Mutating a nanobody against an SgcJ/EcaC family oxidoreductase

The target is an SgcJ/EcaC family oxidoreductase from Actinomycetes: MVGLFERQAATWNAGDAAGYAACFTLDAEYVTWVGTRYRGRADIERSHAALFRRFLRGTTMRWEIISVRTLAGGTAVVLTRGDVAKPRPRRLTRVQTYVVVDSPEGLQVASFHNTRRRPLIESLSFRAAPQTRPAG

The starting nanobody, numbered sequentially along its chain, is: QVQLQESGGGLVQAGGSLRLSCAASGSISDDRTMGWYRQAPGKQRELVAAISLLRSPIYANSVKGRFTISRDNAANTVYLQMNSLKPEDTAVYYCNVRVYGYSGKKDDYWGQGTQVTVSS

Folding the sequences together gives this model.
């Protein structure tokens, strides 16, 4: 699992859109923190090639695994904290879900969903409805 | 790179057991497949068993139910427990590690091999 995220970060940090997209399955689902959906490796590569030349230029990726839940059929659900920033993230403001498959080509991401934490909204919600606080 | 140290081979009577070990050293990704191949005299090298991070182990049909592959991820070590050994299992056993690089490259690393001889 760590090797997949190391490879993902290395390709991002190099601005290598083809290498980054190769971490995903051919038909992968990719949802950004703003809700943009890319469908398939080719769309992930094309979009990130443009982003690495502009808005993501010089950014580095950091990540931290929260949990790994193994499923049947060589599949895992992986929760992460992560972020990208220039030169590097000081905080990990994203919470992410990965569906990872073990294929003949190694571990690949079949689905990625990125969420930005909103701690002020979260705190207000918990004050107004304490029953919504997570148990764990 | 990756260096592989095999151990556990030897001479055993039919019906006996052996346990092969292969320790991988160096910089190694946990995104890998580890396994055992064997080559008998005059034959091609064949897959015996393989194990990856998320998939169930795979076995050659000739060893199913008799051989068990396992791993110790902390020690970067793969094991082959060989039970109910037959003379047909006589071969040089090779450890293999396949590491998946970015852009779809696969790098294979091989041990030097360990002899397993099963006498009648």
């Amino acid at each position: 699992m760590v090797g997949l995220f190391e490879r993902q970060a290395a390709t991002w940090n190099a601005g290598d859109a083809a290498g980054y997209a190769a971490c995903f399955t051919l038909d992968a689902e990719y949802v950004t923190w703003v809700g943009t959906r890319y469908r398939g490796r080719a769309d992930i590569e094309r979009s990130h090639a443009a982003l690495f030349r502009r808005f993501l230029r010089g950014t580095t990726m950091r990540w931290e695994i929260i949990s790994v839940r193994t499923l049947a059929g060589g599949t895992a659900v992986v929760l992460t904290r992560g972020d990208v920033a220039k030169p590097r993230p000081r905080r990990l403001t994203r919470v992410q879900t990965y569906v990872v498959v073990d294929s003949p080509e190694g571990l690949q991401v079949a689905s990625f969903h990125n969420t930005r934490r909103r701690p002020l909204i979260e705190s207000l919600s918990f004050r107004a409805a304490p029953q919504t606080r997570p148990a764990g | 790179q990756v260096q592989l140290q095999e151990s556990g081979g030897g001479l055993v009577q039919a019906g006996g057991s052996l346990r092969l070990s292969c320790a991988a050293s160096g910089s190694i990704s946990d995104d890998r497949t580890m396994g055992w191949y064997r080559q008998a005299p005059g034959k091609q090298r064949e897959l015996v068993a393989a194990i990856s991070l998320l998939r169930s182990p795979i076995y050659a049909n000739s060893v199913k139910g008799r051989f068990t592959i396992s791993r110790d991820n902390a020690a970067n070590t793969v094991y082959l427990q060989m039970n109910s050994l037959k003379p047909e299992d006589t071969a040089v056993y090779y450890c293999n590690v396949r590491v998946y690089g970015y852009s779809g490259k696969k790098d294979d690393y091989w041990g030097q091999g360990t002899q397993v001889t099963v006498s009648s």

All structures and binding outcomes here are computed predictions, and none is measured in an experiment.

1. What happens when the nanobody's CDR2 takes the mutation Leu54Gly? Predicted binding is weaker. Leu54 lies against the target's Gly74, Thr75, Ala76, Asp102 and Leu107, and its backbone hydrogen-bonds to Asp102. With glycine, the mutant has no reliable placement on the target, which suggests that this patch needs a nonpolar side chain to cover it. The starting design remains the parent, the best design so far, on which each mutant is built.

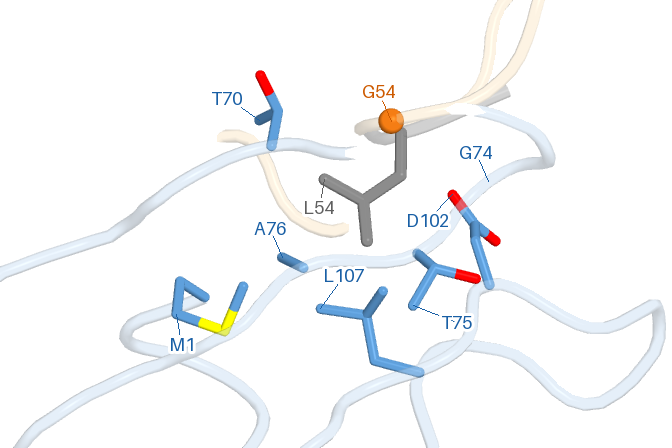
Leu54Gly is overlaid on the parent's pose near target Gly74, Thr75, Ala76, Asp102 and Leu107, with the old side chain gray, the new one orange and target residues blue. The close-ups each come from a single predicted structure, whose polar contacts are dashed; some don't hold up in repeat predictions, and the text doesn't count them.

2. How does Ser103Gly, in CDR3, compare? Predicted binding is much stronger, and this mutant becomes the parent. The serine only grazes the target's Gly19 and Ala22, and the glycine only grazes Arg7, so contacts do not explain the gain. Glycine allows backbone angles that other residues resist, which may help the loop settle.

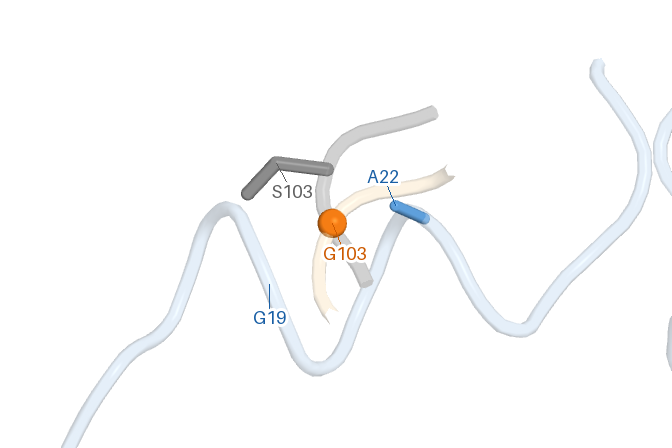
Ser103Gly is shown with target Gly19 and Ala22.

3. What does Gly101Leu do in the same loop? It leaves predicted binding about the same. Glycine and leucine both just brush the target's Arg7, so the added side chain appears to fit without finding anything useful to hold. The parent keeps Gly101.

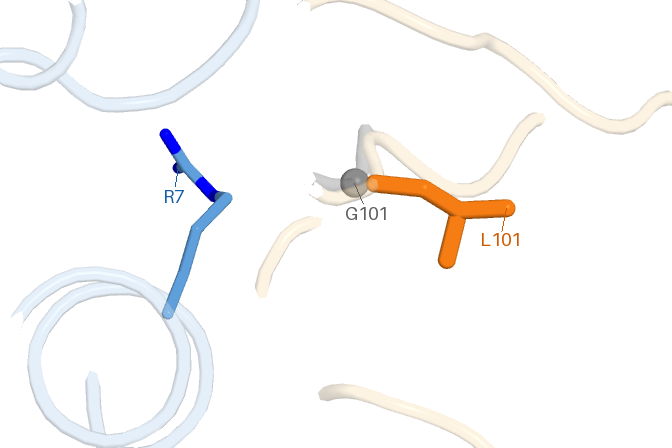
Gly101Leu is shown with target Arg7.

4. And what about Gly101Tyr? This time predicted binding is much weaker, and the mutation is dropped. The parent's light touch on target Arg7 gives way to a complex that cannot be modelled with confidence. Since leucine is tolerated, the trouble may be the greater length and rigid ring of tyrosine.

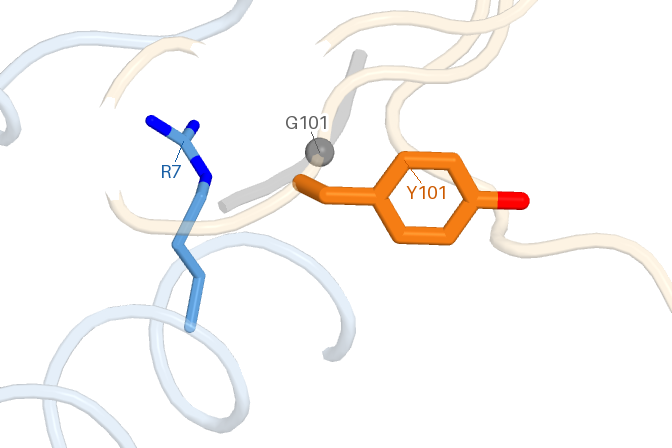
Gly101Tyr is shown with target Arg7.

5. Turning to CDR1, what follows from Asp30Ser? The mutant is predicted to bind much more weakly and is set aside. Asp30 hydrogen-bonds to the backbone of the target's Met1, Val2 and Gly3 and rests against the first two, whereas the serine mutant has no dependable pose. A helix begins here, and the exposed NH groups at a helix start suit a negative carboxylate. Serine's short, neutral side chain is probably a poor substitute.

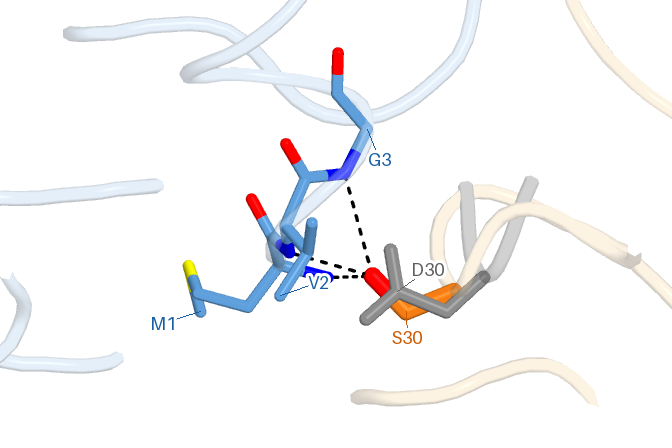
Asp30Ser is shown with target Met1, Val2 and Gly3.

6. Where does Lys106Thr, in CDR3, leave the design? Predicted binding is essentially unchanged. The lysine skims the target's Pro104 and Glu105, and the shorter threonine makes no lasting contact. Despite the opposite charge nearby, the lysine seems to contribute little in this parent, which is retained.

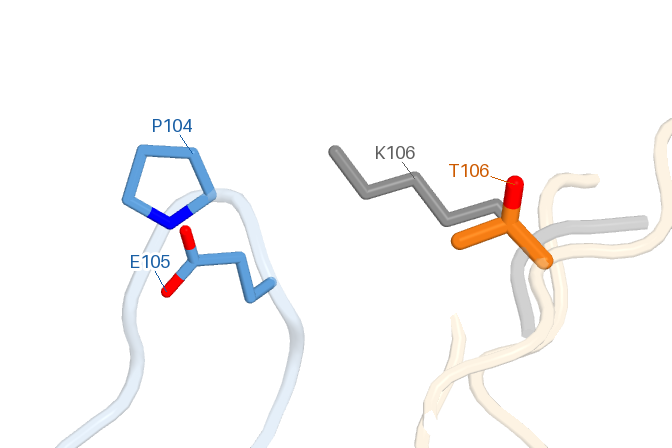
Lys106Thr is shown with target Pro104 and Glu105.

7. What is the effect of Asp31Leu, in CDR1? Much weaker binding is predicted, so Asp31 stays. The aspartate forms a salt bridge with the target's Arg7, hydrogen-bonds to the backbone of Leu107, and sits against Gly3 and Leu107. Leucine has a similar branched shape but no charge or side-chain oxygen, which is likely why the mutant finds no convincing position on the target.

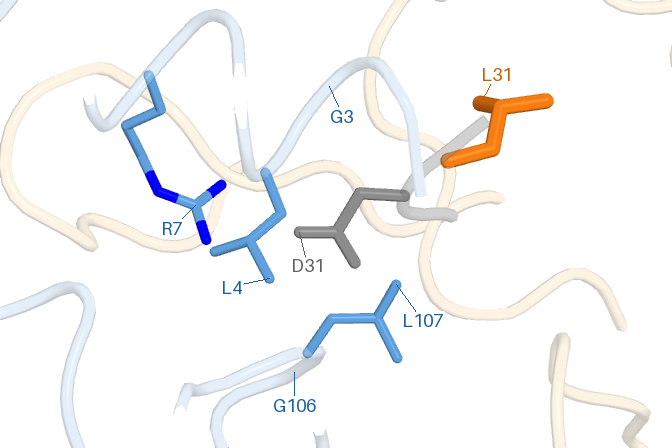
Asp31Leu is shown with target Gly3, Arg7 and Leu107.

8. How does the same substitution fare next door, as Asp30Leu? Predicted binding is again much weaker, and the parent stands. Leucine's side chain cannot accept aspartate's hydrogen bonds from the backbone of target Met1, Val2 and Gly3, and the modelled pose becomes uncertain. With both a small polar and a nonpolar replacement faring badly, the carboxylate itself seems to matter.

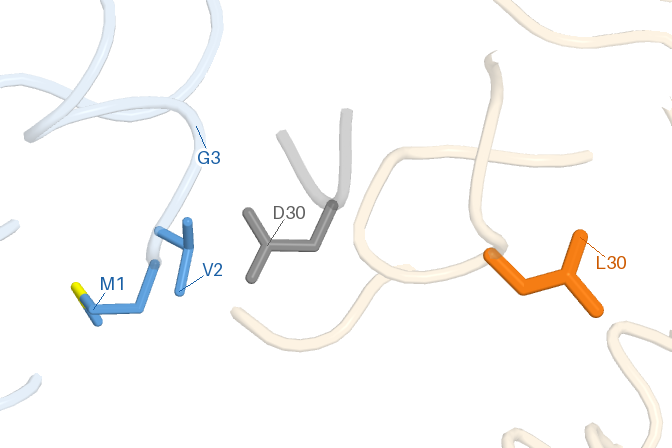
Asp30Leu is overlaid on the parent's pose beside target Met1, Val2 and Gly3.

9. Back in CDR2, what comes of Ser52Leu? It gives weaker predicted binding and is not kept. Ser52 hydrogen-bonds to the target's Asp102, which leucine hardly touches. The nanobody's Leu53 trades target Met1 for Asp102 and Gly106, and its Arg55 gains a hydrogen bond to the backbone of target Gly73, but Asp31 loses its bond to the backbone of target Leu107. The bulkier side chain may be pushing the loops out of register.

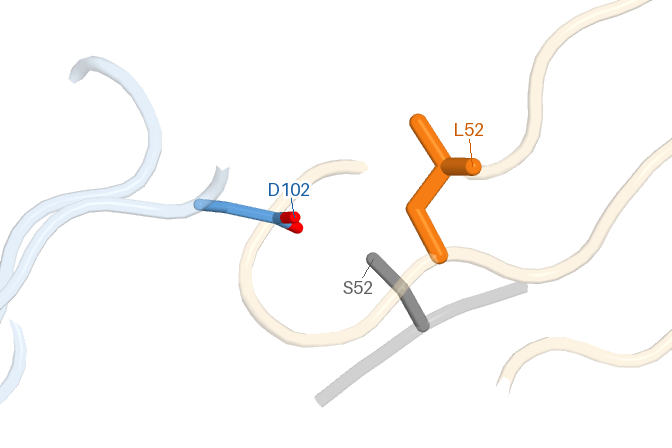
Ser52Leu is shown with target Asp102.

10. What if the mutation is Ser52Gly instead? Predicted binding is stronger, making this the new parent. Glycine also gives up the hydrogen bond to target Asp102, so losing that bond cannot alone explain the leucine result. Now Leu54 extends its packing to target Val100 and Val101, and the backbone of the nanobody's Ser56 bonds to Asp102, although Leu53 leaves target Met1 and Arg55 stops packing against Asp102. Less bulk at position 52 apparently lets CDR2 seat itself better.

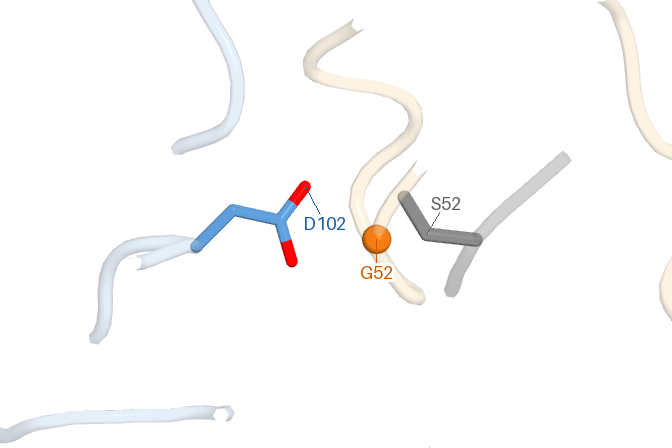
Ser52Gly is shown with target Asp102.

11. What does CDR3 make of Tyr100Asn? The prediction is for weaker binding, and Tyr100 stays. Tyrosine lies along the target's Pro104, Glu105 and Gly106 and hydrogen-bonds to the backbone of Pro104. Asparagine offers a hydrogen bond to the backbone of Glu105 but none of the packing, so the ring's broad surface is probably what is missed.

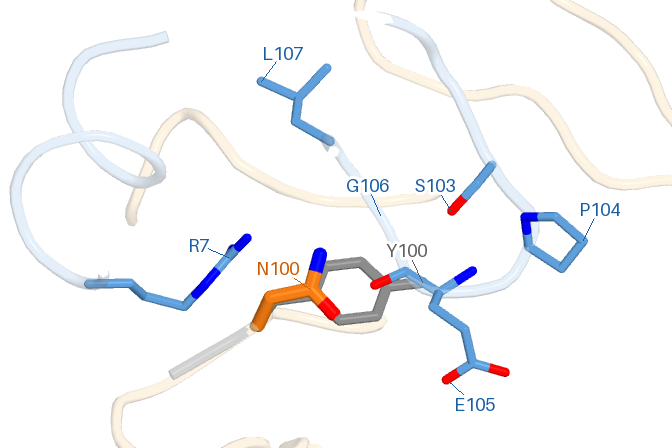
Tyr100Asn is shown with target Pro104, Glu105 and Gly106.

12. How does the design respond to Ser29Ala, in CDR1? Predicted binding hardly moves, and the parent is unchanged. Serine's faint contact with target Gly3 disappears, as does the packing of Asp31 on Gly3 and of Tyr100 on target Pro104. These contacts and the serine hydroxyl all appear dispensable.

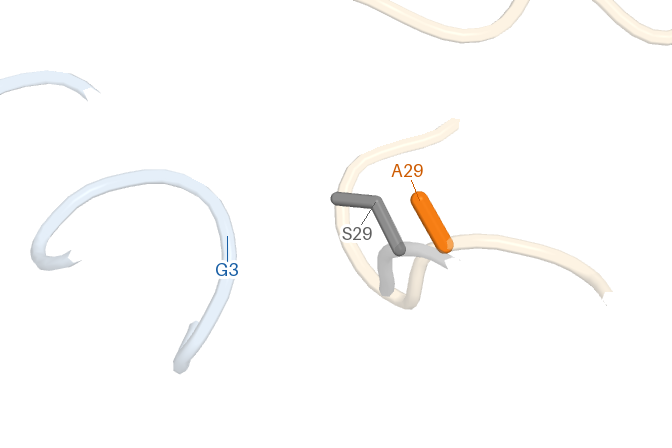
Ser29Ala is shown with target Gly3.

13. What happens with Arg55Gly, in CDR2? The mutant is predicted to bind more strongly and takes over as parent. Arginine might look like a natural partner for the target's Asp102, but here it bonds through its backbone, which glycine does equally well. Ser56 meanwhile adds a side-chain hydrogen bond to Asp102. A more flexible turn may let the loop close around that carboxylate.

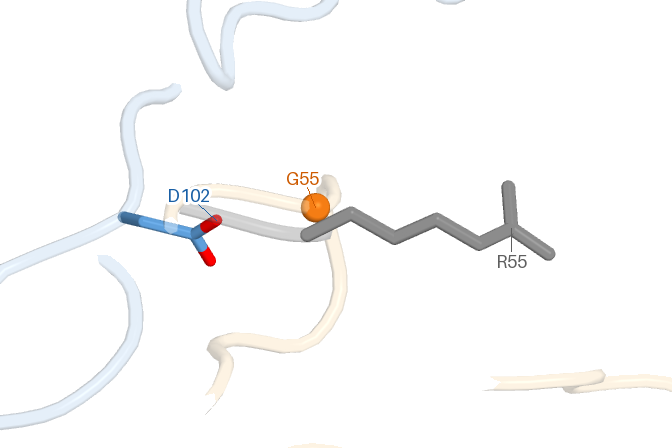
Arg55Gly is shown with target Asp102.

14. What is the result of Tyr100Pro, in CDR3? Predicted binding comes out weaker, so the mutation is discarded. Proline rests against the target's Arg7 but gives up tyrosine's hydrogen bond to the Pro104 backbone and its packing along Pro104, Glu105 and Gly106. Like asparagine, it seems too small to cover that target loop, and it may also constrain CDR3.

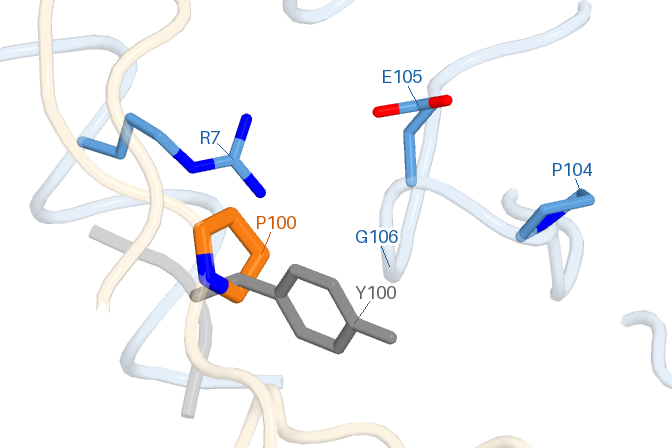
Tyr100Pro is shown with target Arg7, Pro104, Glu105 and Gly106.

15. What does Leu53Thr bring to CDR2? Stronger predicted binding makes this mutant the parent. Threonine keeps both of leucine's interactions, a backbone hydrogen bond to target Asp102 and packing against Leu107. Elsewhere, Asp31 gains contact with target Gly106, while Tyr100 loses its bond to the Pro104 backbone. These small shifts do not clearly account for the improvement.

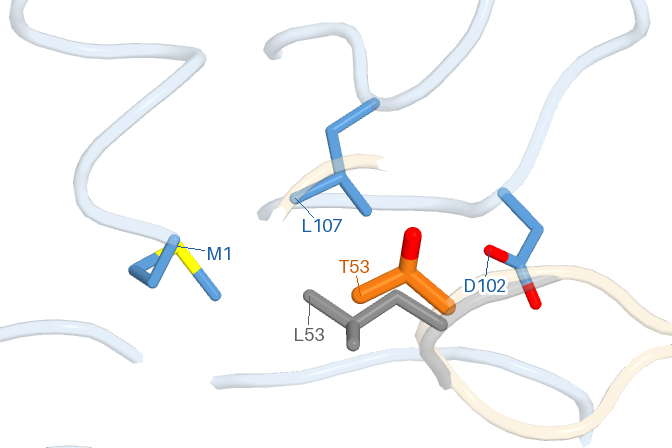
Leu53Thr is shown with target Asp102 and Leu107.

16. How does Asp31Thr play out in CDR1? Predicted binding is much weaker, and the parent keeps its aspartate. Threonine still lies against the target's Leu107 and finds a hydrogen bond to the Leu4 backbone, and Tyr100 regains its bond to target Pro104. However, the salt bridge with Arg7, the bond to the Leu107 backbone and the contact with Gly106 are gone. Together with the leucine mutant, this points to a need for negative charge beside Arg7.

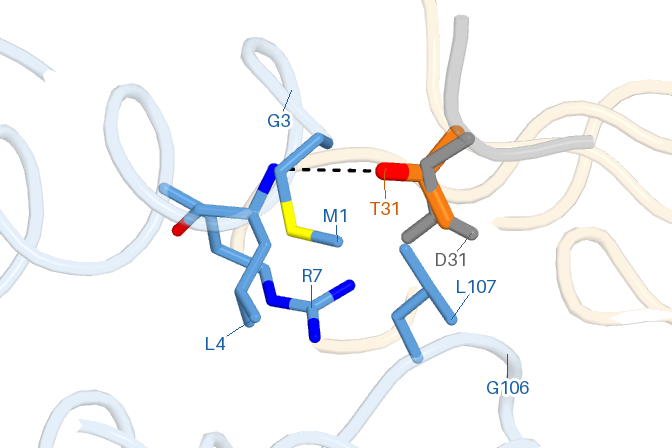
Asp31Thr is shown with target Leu4, Arg7, Gly106 and Leu107.

The best design overall carries Ser52Gly, Leu53Thr, Arg55Gly and Ser103Gly. Its interface is modelled with confidence, and it is predicted to bind much more strongly than the starting nanobody.

Its sequence is: QVQLQESGGGLVQAGGSLRLSCAASGSISDDRTMGWYRQAPGKQRELVAAIGTLGSPIYANSVKGRFTISRDNAANTVYLQMNSLKPEDTAVYYCNVRVYGYGGKKDDYWGQGTQVTVSS

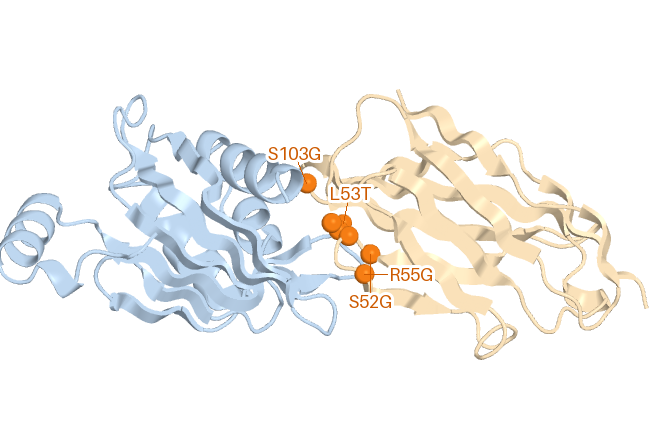
The final complex is shown with the target pale blue, the nanobody pale orange and the side chains that differ from the start as orange spheres.

So what does this target want from a binder? In CDR1, the predictions favor two aspartates, with Asp30 at the start of the target's first helix and Asp31 paired with its Arg7. In CDR2, they favor a nonpolar Leu54 covering target Gly74 to Ala76, Val100 to Asp102 and Leu107. Around it, glycines at 52 and 55 and threonine at 53 suit a loop that holds target Asp102 through the backbone of residues 53 to 56 and the Ser56 hydroxyl.

In CDR3, the predictions favor glycine at 103 and a broad ring at 100, lying against target Glu105 and Gly106. The final model also places Tyr102 against target Ala10, Thr11 and Asp16, with a hydrogen bond to Asp16, though no mutant tests it. Lys106 forms a salt bridge with target Glu105 in that model, yet replacing it in an earlier parent makes little difference, as does replacing Ser29. The changes to avoid, on these predictions, are neutralizing either aspartate, shrinking Leu54 or Tyr100, adding bulk at 52 and placing tyrosine at 101.